A binder at this site faces a mixed chemical problem: nonpolar side chains on the target's helices lie among acidic and basic ones, with a strand and loops alongside. Covering the nonpolar parts can pay, but polar groups buried along with them need new partners in place of water. The target is the UPF0235 protein D6682_06040 from unclassified Zetaproteobacteria, possibly just one domain of it, and the binder is a nanobody. Every structure and outcome here is computed, and none rests on a binding measurement.

Target sequence: MIPEGVCDCGSDGLYLRVHAQPGARNPGVRGLHGNAVKVAVREAAEGGKANRAVAQVVAEGLGVTVRDVTVRSGRTARAKRLFIAGDAQLLRRRLLDWLGLREG

Starting nanobody: QVQLQESGGGLVQPGGSLRLSCAASGSISSINVMGWYRQTPGNQRELVATISSGGVTNYADSLKGRFTISRENAENTVYLQMNSLKPEDTAIYYCKYIEFRGYGPSEIYWGQGTQVTVSS

Residues are numbered sequentially along each chain, not by an antibody scheme. Each variant is made from, and compared with, the baseline, meaning the best design so far.

The nanobody's V56, in CDR2, rests against V57 and E60 on a target helix. What does V56Y do?

Result: The variant is predicted to bind more tightly and becomes the baseline. Y56 keeps both partners and also reaches the target's P27 and Q56, while the backbone of binder G54 gains a hydrogen bond to E60. The ring probably covers surface that valine is too short to reach.

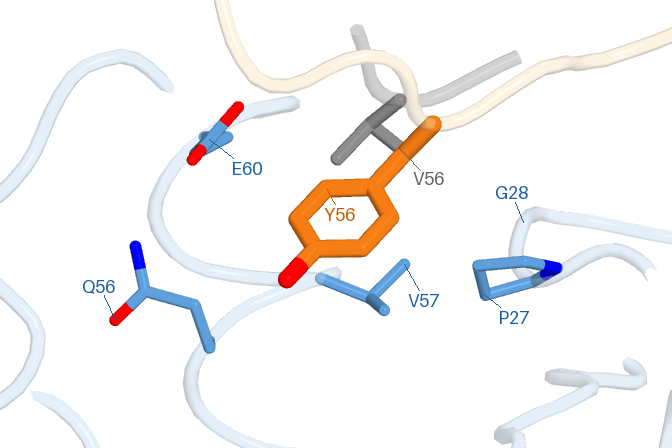
V56Y beside target P27, G28, Q56, V57 and E60, with the old side chain gray, the new one orange and the target's residues blue. Throughout, dashed lines are the polar contacts of just the one model drawn; the text goes by what most predictions agree on, which may be fewer bonds.

In CDR3, G102 hydrogen-bonds through its backbone to the target's R94. How does G102T fare?

Result: Predicted binding is about the same, so glycine stays. T102 has no lasting contact with the target, but binder K96 forms a salt bridge with target D97. The loss and the gain may offset each other.

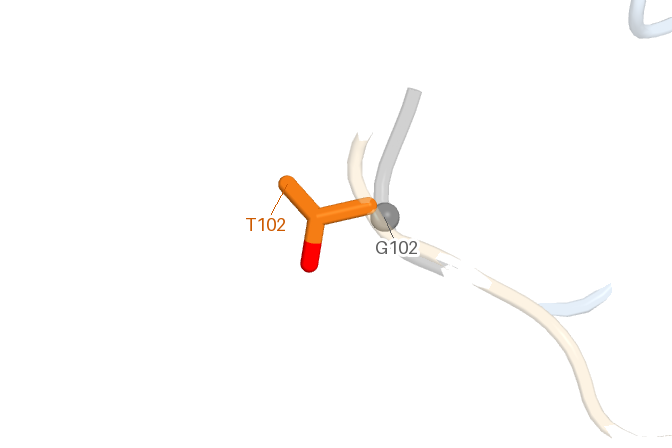
G102T, with no target residue near enough to draw.

The baseline's Y56 lies against target P27, Q56, V57 and E60. What follows from the smaller, polar replacement Y56N?

Result: This variant is predicted to bind more weakly and is dropped. N56 touches P27, G28 and V57 and hydrogen-bonds to E60, but the Q56 contact goes, as does the bond from binder G54 to E60. A small amide seems a poor substitute for a broad ring.

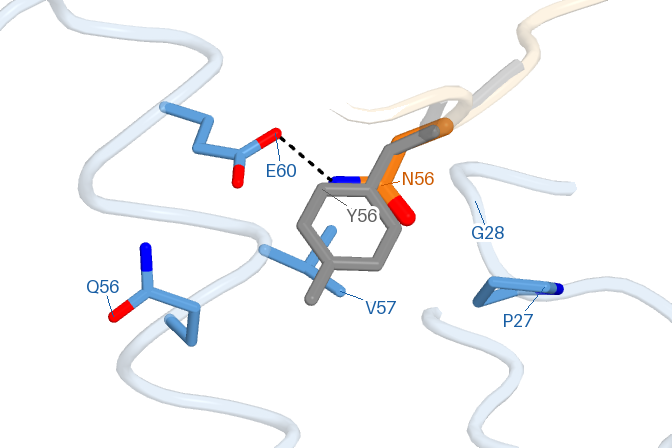
Y56N with target P27, G28, Q56, V57 and E60.

G54, in CDR2, offers a backbone hydrogen bond to target E60. What happens with G54Y?

Result: The nanobody is predicted to bind more weakly, and G54 remains. Y54 preserves the backbone bond and leans on E60, and binder S53 gains a hydrogen bond to E60 too. These additions do not explain the decline, though a bulky, uncharged ring may displace water from the carboxylate without enough return.

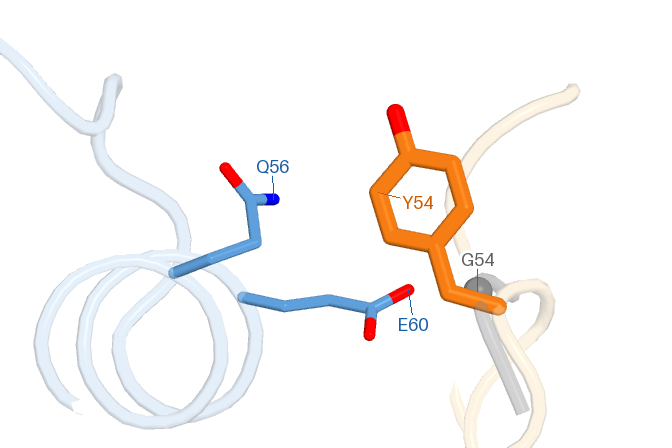
G54Y next to target Q56 and E60.

Y56F removes only the hydroxyl from the ring that meets target P27, Q56, V57 and E60. Does it matter?

Result: The prediction hardly moves, and tyrosine is retained. F56 touches the same target residues, which suggests that the ring does the work and the hydroxyl adds little.

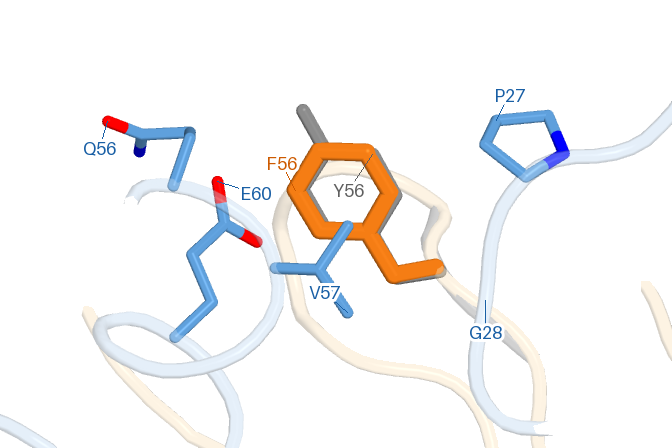
Y56F among target P27, G28, Q56, V57 and E60.

F100, in CDR3, sits against the target's L62, G63 and R94. What is the effect of F100P?

Result: Weaker binding is predicted, so the baseline stands. P100 still meets G63 and R94 but no longer L62, and framework Q44 stops packing against target R102. Proline probably lacks the reach to cover this patch, and it also constrains the loop's backbone.

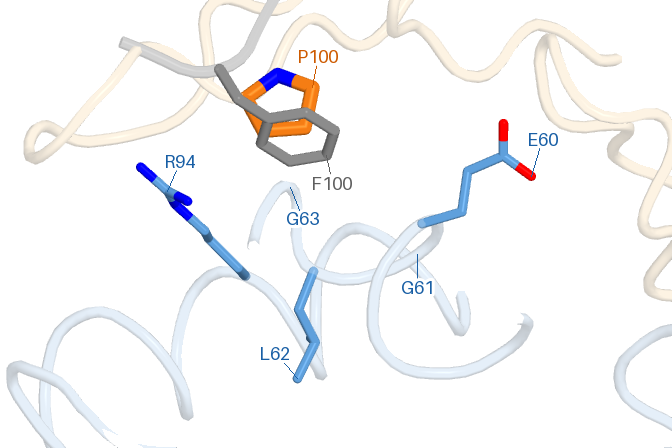
F100P with target E60, G61, L62, G63 and R94.

The CDR2 residue Y59 only grazes target V29. What comes of Y59M?

Result: Predicted binding is essentially unchanged, and the replacement is not kept. M59 is just as marginal a neighbor of V29, so this side chain appears to contribute little to the interface.

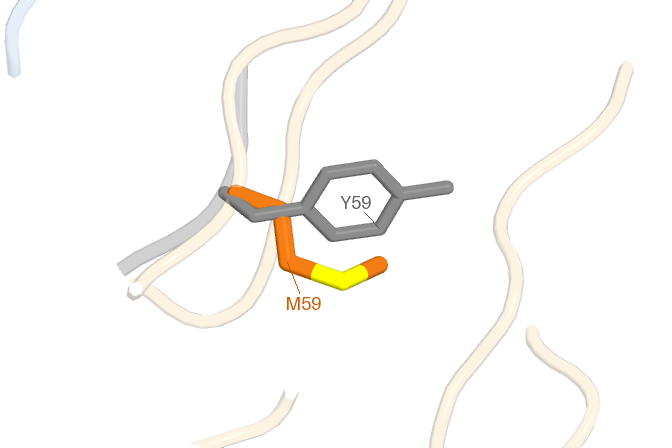
Y59M, with no target residue close enough to show.

F100L puts a branched nonpolar side chain in place of the ring that contacts target L62, G63 and R94. How does it compare?

Result: The variant is predicted to bind much more weakly and is discarded. Like proline, leucine keeps G63 and R94 but loses L62, and binder Q44 again loses its packing on R102. Nonpolar character alone seems insufficient, with the length and flat face of phenylalanine probably mattering. The contacts do not show why leucine costs more than proline.

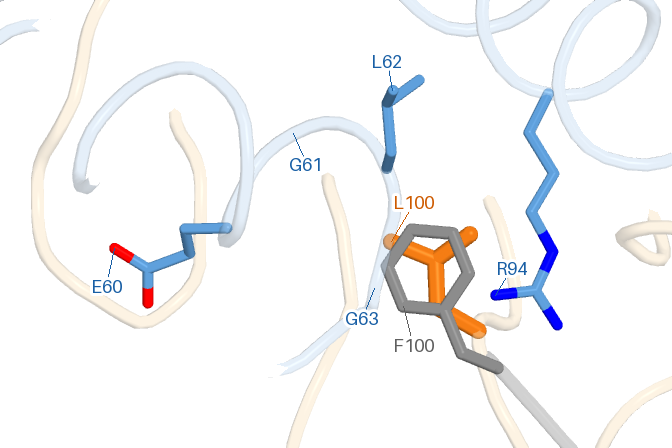
F100L with target E60, G61, L62, G63 and R94.

G55, in CDR2, makes only glancing contact with target E60. What does G55L change?

Result: There is no appreciable change in predicted binding, and glycine stays. L55 merely brushes target P27, so the added side chain apparently finds little to cover.

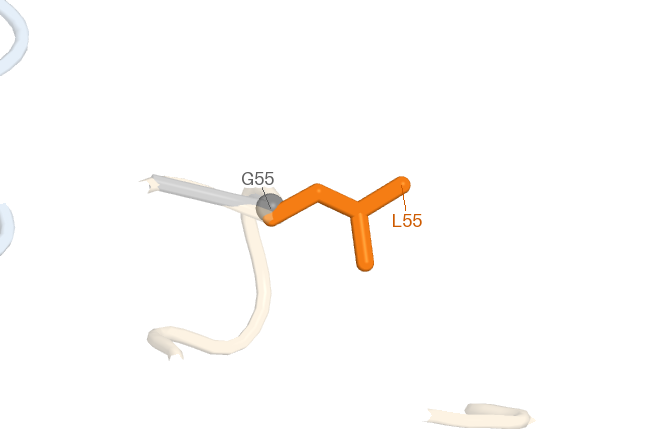
G55L, with no target residue within drawing range.

G54R places a positive charge on the binder residue whose backbone bonds to target E60. What is the outcome?

Result: The variant is predicted to bind about as tightly as the baseline, which is left as it is. R54 keeps the backbone bond, lies against Q56 and E60, and forms a salt bridge with E60. That charge pairing may be why arginine is tolerated where tyrosine is not, although the cost of shedding water and immobilizing a long side chain could cancel any gain.

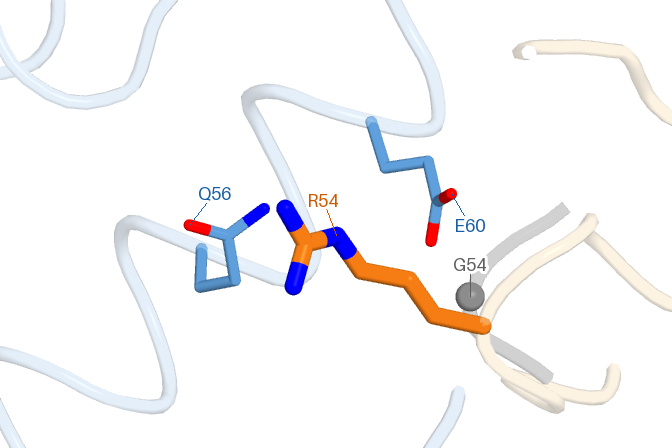
G54R beside target Q56 and E60.

V33, in CDR1, has only a faint contact with target E60. What happens when V33I adds a carbon?

Result: Tighter binding is predicted, and I33 joins the baseline. It packs against target G61 and W98. Elsewhere, binder T57 gains a hydrogen bond to the backbone of P27, and binder S106 gains one to D97. The longer side chain plausibly fills a gap and helps the neighboring loops settle.

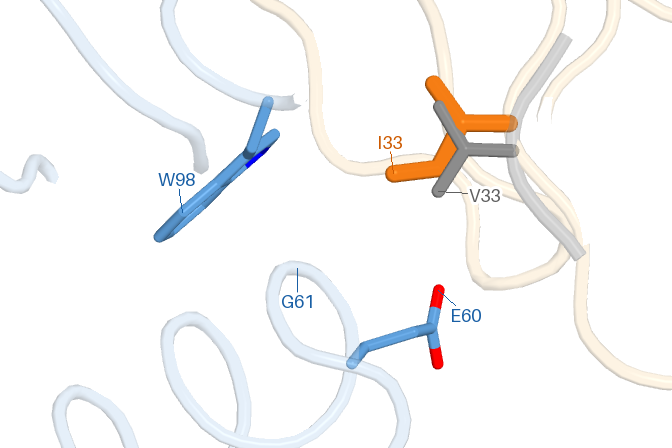
V33I with target E60, G61 and W98.

S52, in CDR2, nestles against target E60 and hydrogen-bonds to it. How does S52N fare?

Result: This nanobody is predicted to bind more weakly, so serine remains. N52 still hydrogen-bonds to E60 but no longer packs against it, and the backbone bond from binder G54 disappears. The longer amide may upset the spacing of the loop around the glutamate.

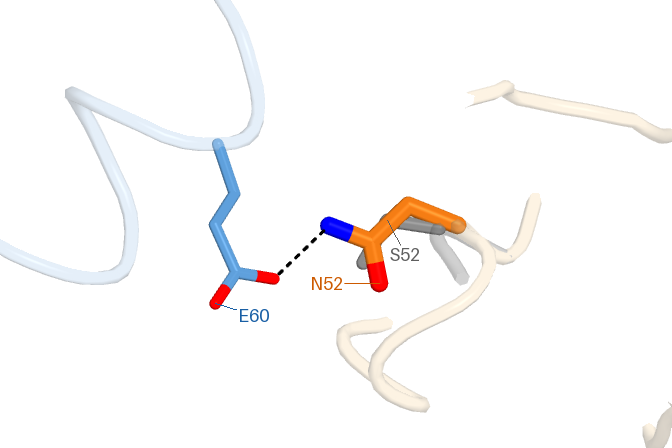
S52N next to target E60.

The neighboring binder residue S53 is scarcely in contact with target E60. What does S53D bring?

Result: The variant is predicted to bind far more weakly and is set aside. D53 puts a negative charge close to that of E60, and the nanobody shifts on the target. Binder I33 loses W98, while binder S106 and I108 lose D97. Repulsion between the carboxylates is the likely cause, with effects that spread well beyond CDR2.

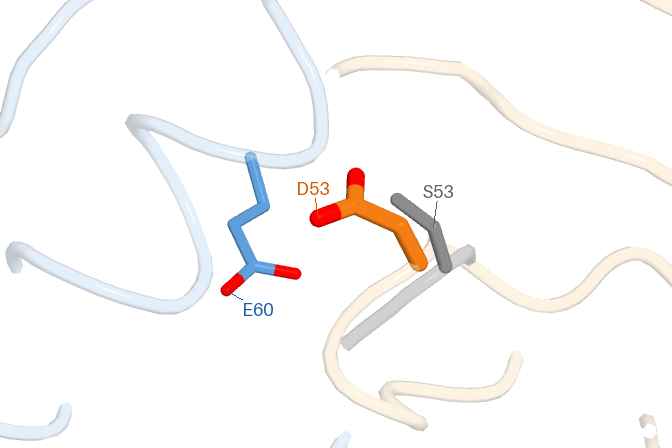
S53D next to target E60.

Y56W enlarges the binder's ring against target P27, Q56, V57 and E60. What is the effect?

Result: A large drop in binding strength is predicted, and Y56 stays. W56 keeps all of tyrosine's partners and adds G28, so the contacts do not account for the drop. The wider double ring may fit only with strain.

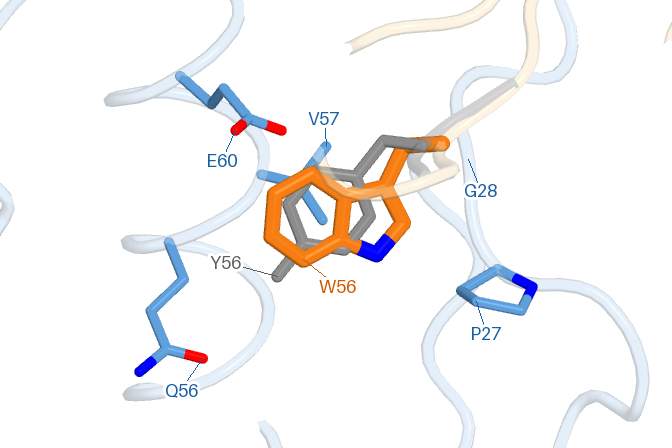
Y56W among target P27, G28, Q56, V57 and E60.

I98, in CDR3, sits at the fringe of target D97. What follows from I98Y?

Result: Predicted binding stays roughly level, and the baseline is unchanged. Y98 only skims D97 and W98, while binder I33 loses its packing on W98 and binder I108 its packing on D97. The extra bulk seems to find no useful surface.

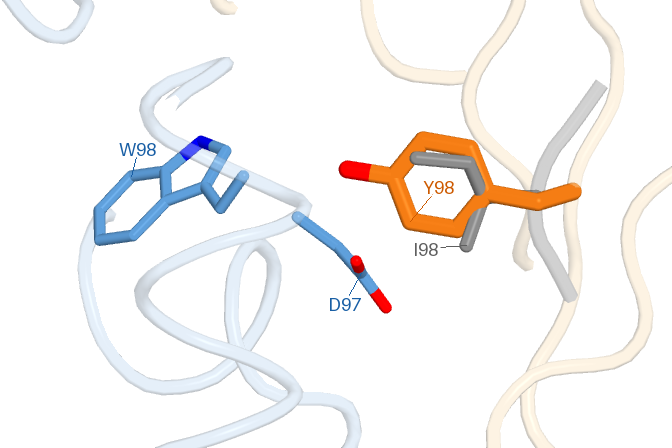
I98Y near target D97 and W98.

Binder S52 touches and hydrogen-bonds to target E60, and G54 bonds to it through the backbone. What do S52T and G54R do together?

Result: The pair is predicted to bind more tightly, and both replacements enter the baseline. T52 keeps serine's interactions, and R54 adds packing and a salt bridge to the backbone bond with E60. The backbone of binder S53 now bonds to E60 as well, though binder S106 loses its bond to D97. The loop seems to enclose the glutamate more fully. G54R alone was neutral on an earlier baseline and S52T is untested alone, so neither can take the credit separately.

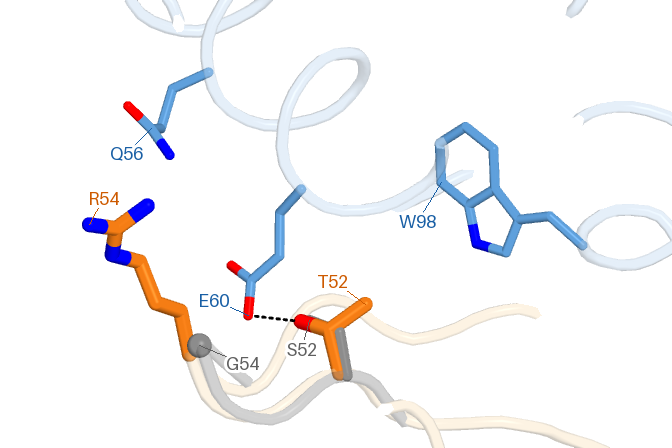
S52T and G54R with target Q56, E60 and W98.

I98V shortens the binder side chain that lightly brushes target D97. How does this variant compare?

Result: It is predicted to bind more tightly and becomes the baseline. V98 itself still hardly meets D97, but binder K96 forms a salt bridge with that aspartate, while binder I33 loses contact with W98. The benefit is probably indirect, perhaps from giving CDR3 room to settle. The same bridge appears with G102T without a net gain, so it may not be the whole explanation.

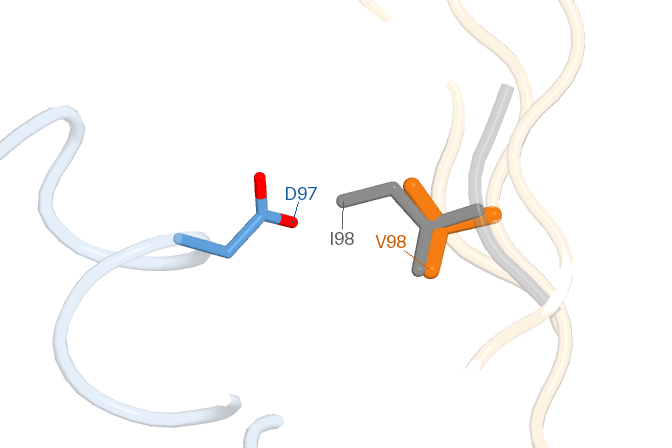
I98V near target D97.

The best design overall carries V33I, S52T, G54R, V56Y and I98V, and is predicted to bind far more tightly than the starting nanobody, with a confidently modelled interface.

Final nanobody: QVQLQESGGGLVQPGGSLRLSCAASGSISSINIMGWYRQTPGNQRELVATITSRGYTNYADSLKGRFTISRENAENTVYLQMNSLKPEDTAIYYCKYVEFRGYGPSEIYWGQGTQVTVSS

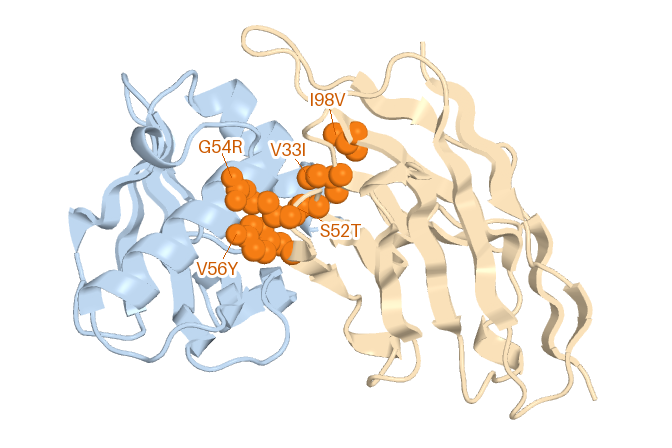
The whole final complex, with the target pale blue, the binder pale orange and the side chains that differ from the start as orange spheres.

What does this target want from a binder? The predictions favor an aromatic ring at each of two positions: tyrosine or phenylalanine at binder 56, against target P27, Q56, V57 and E60, and phenylalanine at binder 100, against target L62, G63 and R94. Between these patches, they favor surrounding target E60 with hydrogen-bond donors and positive charge, through a small hydroxyl side chain at 52, the backbone at 53 and 54, and arginine at 54 in company with T52. Isoleucine is preferred to valine at 33, near target G61, and valine to isoleucine at 98, with binder K96 pairing with target D97.

The final model also holds the target through binder T57 and N58 along the strand around V29, Q44 against R102, L47 against G100 and the G104 backbone against R94, though no variant tests these positions. The replacements tried at 55, 59 and 102 make little difference. Above all, the predictions argue against an acidic side chain at 53, tryptophan at 56 and leucine at 100, and less strongly against asparagine at 52 or 56, tyrosine at 54 and proline at 100.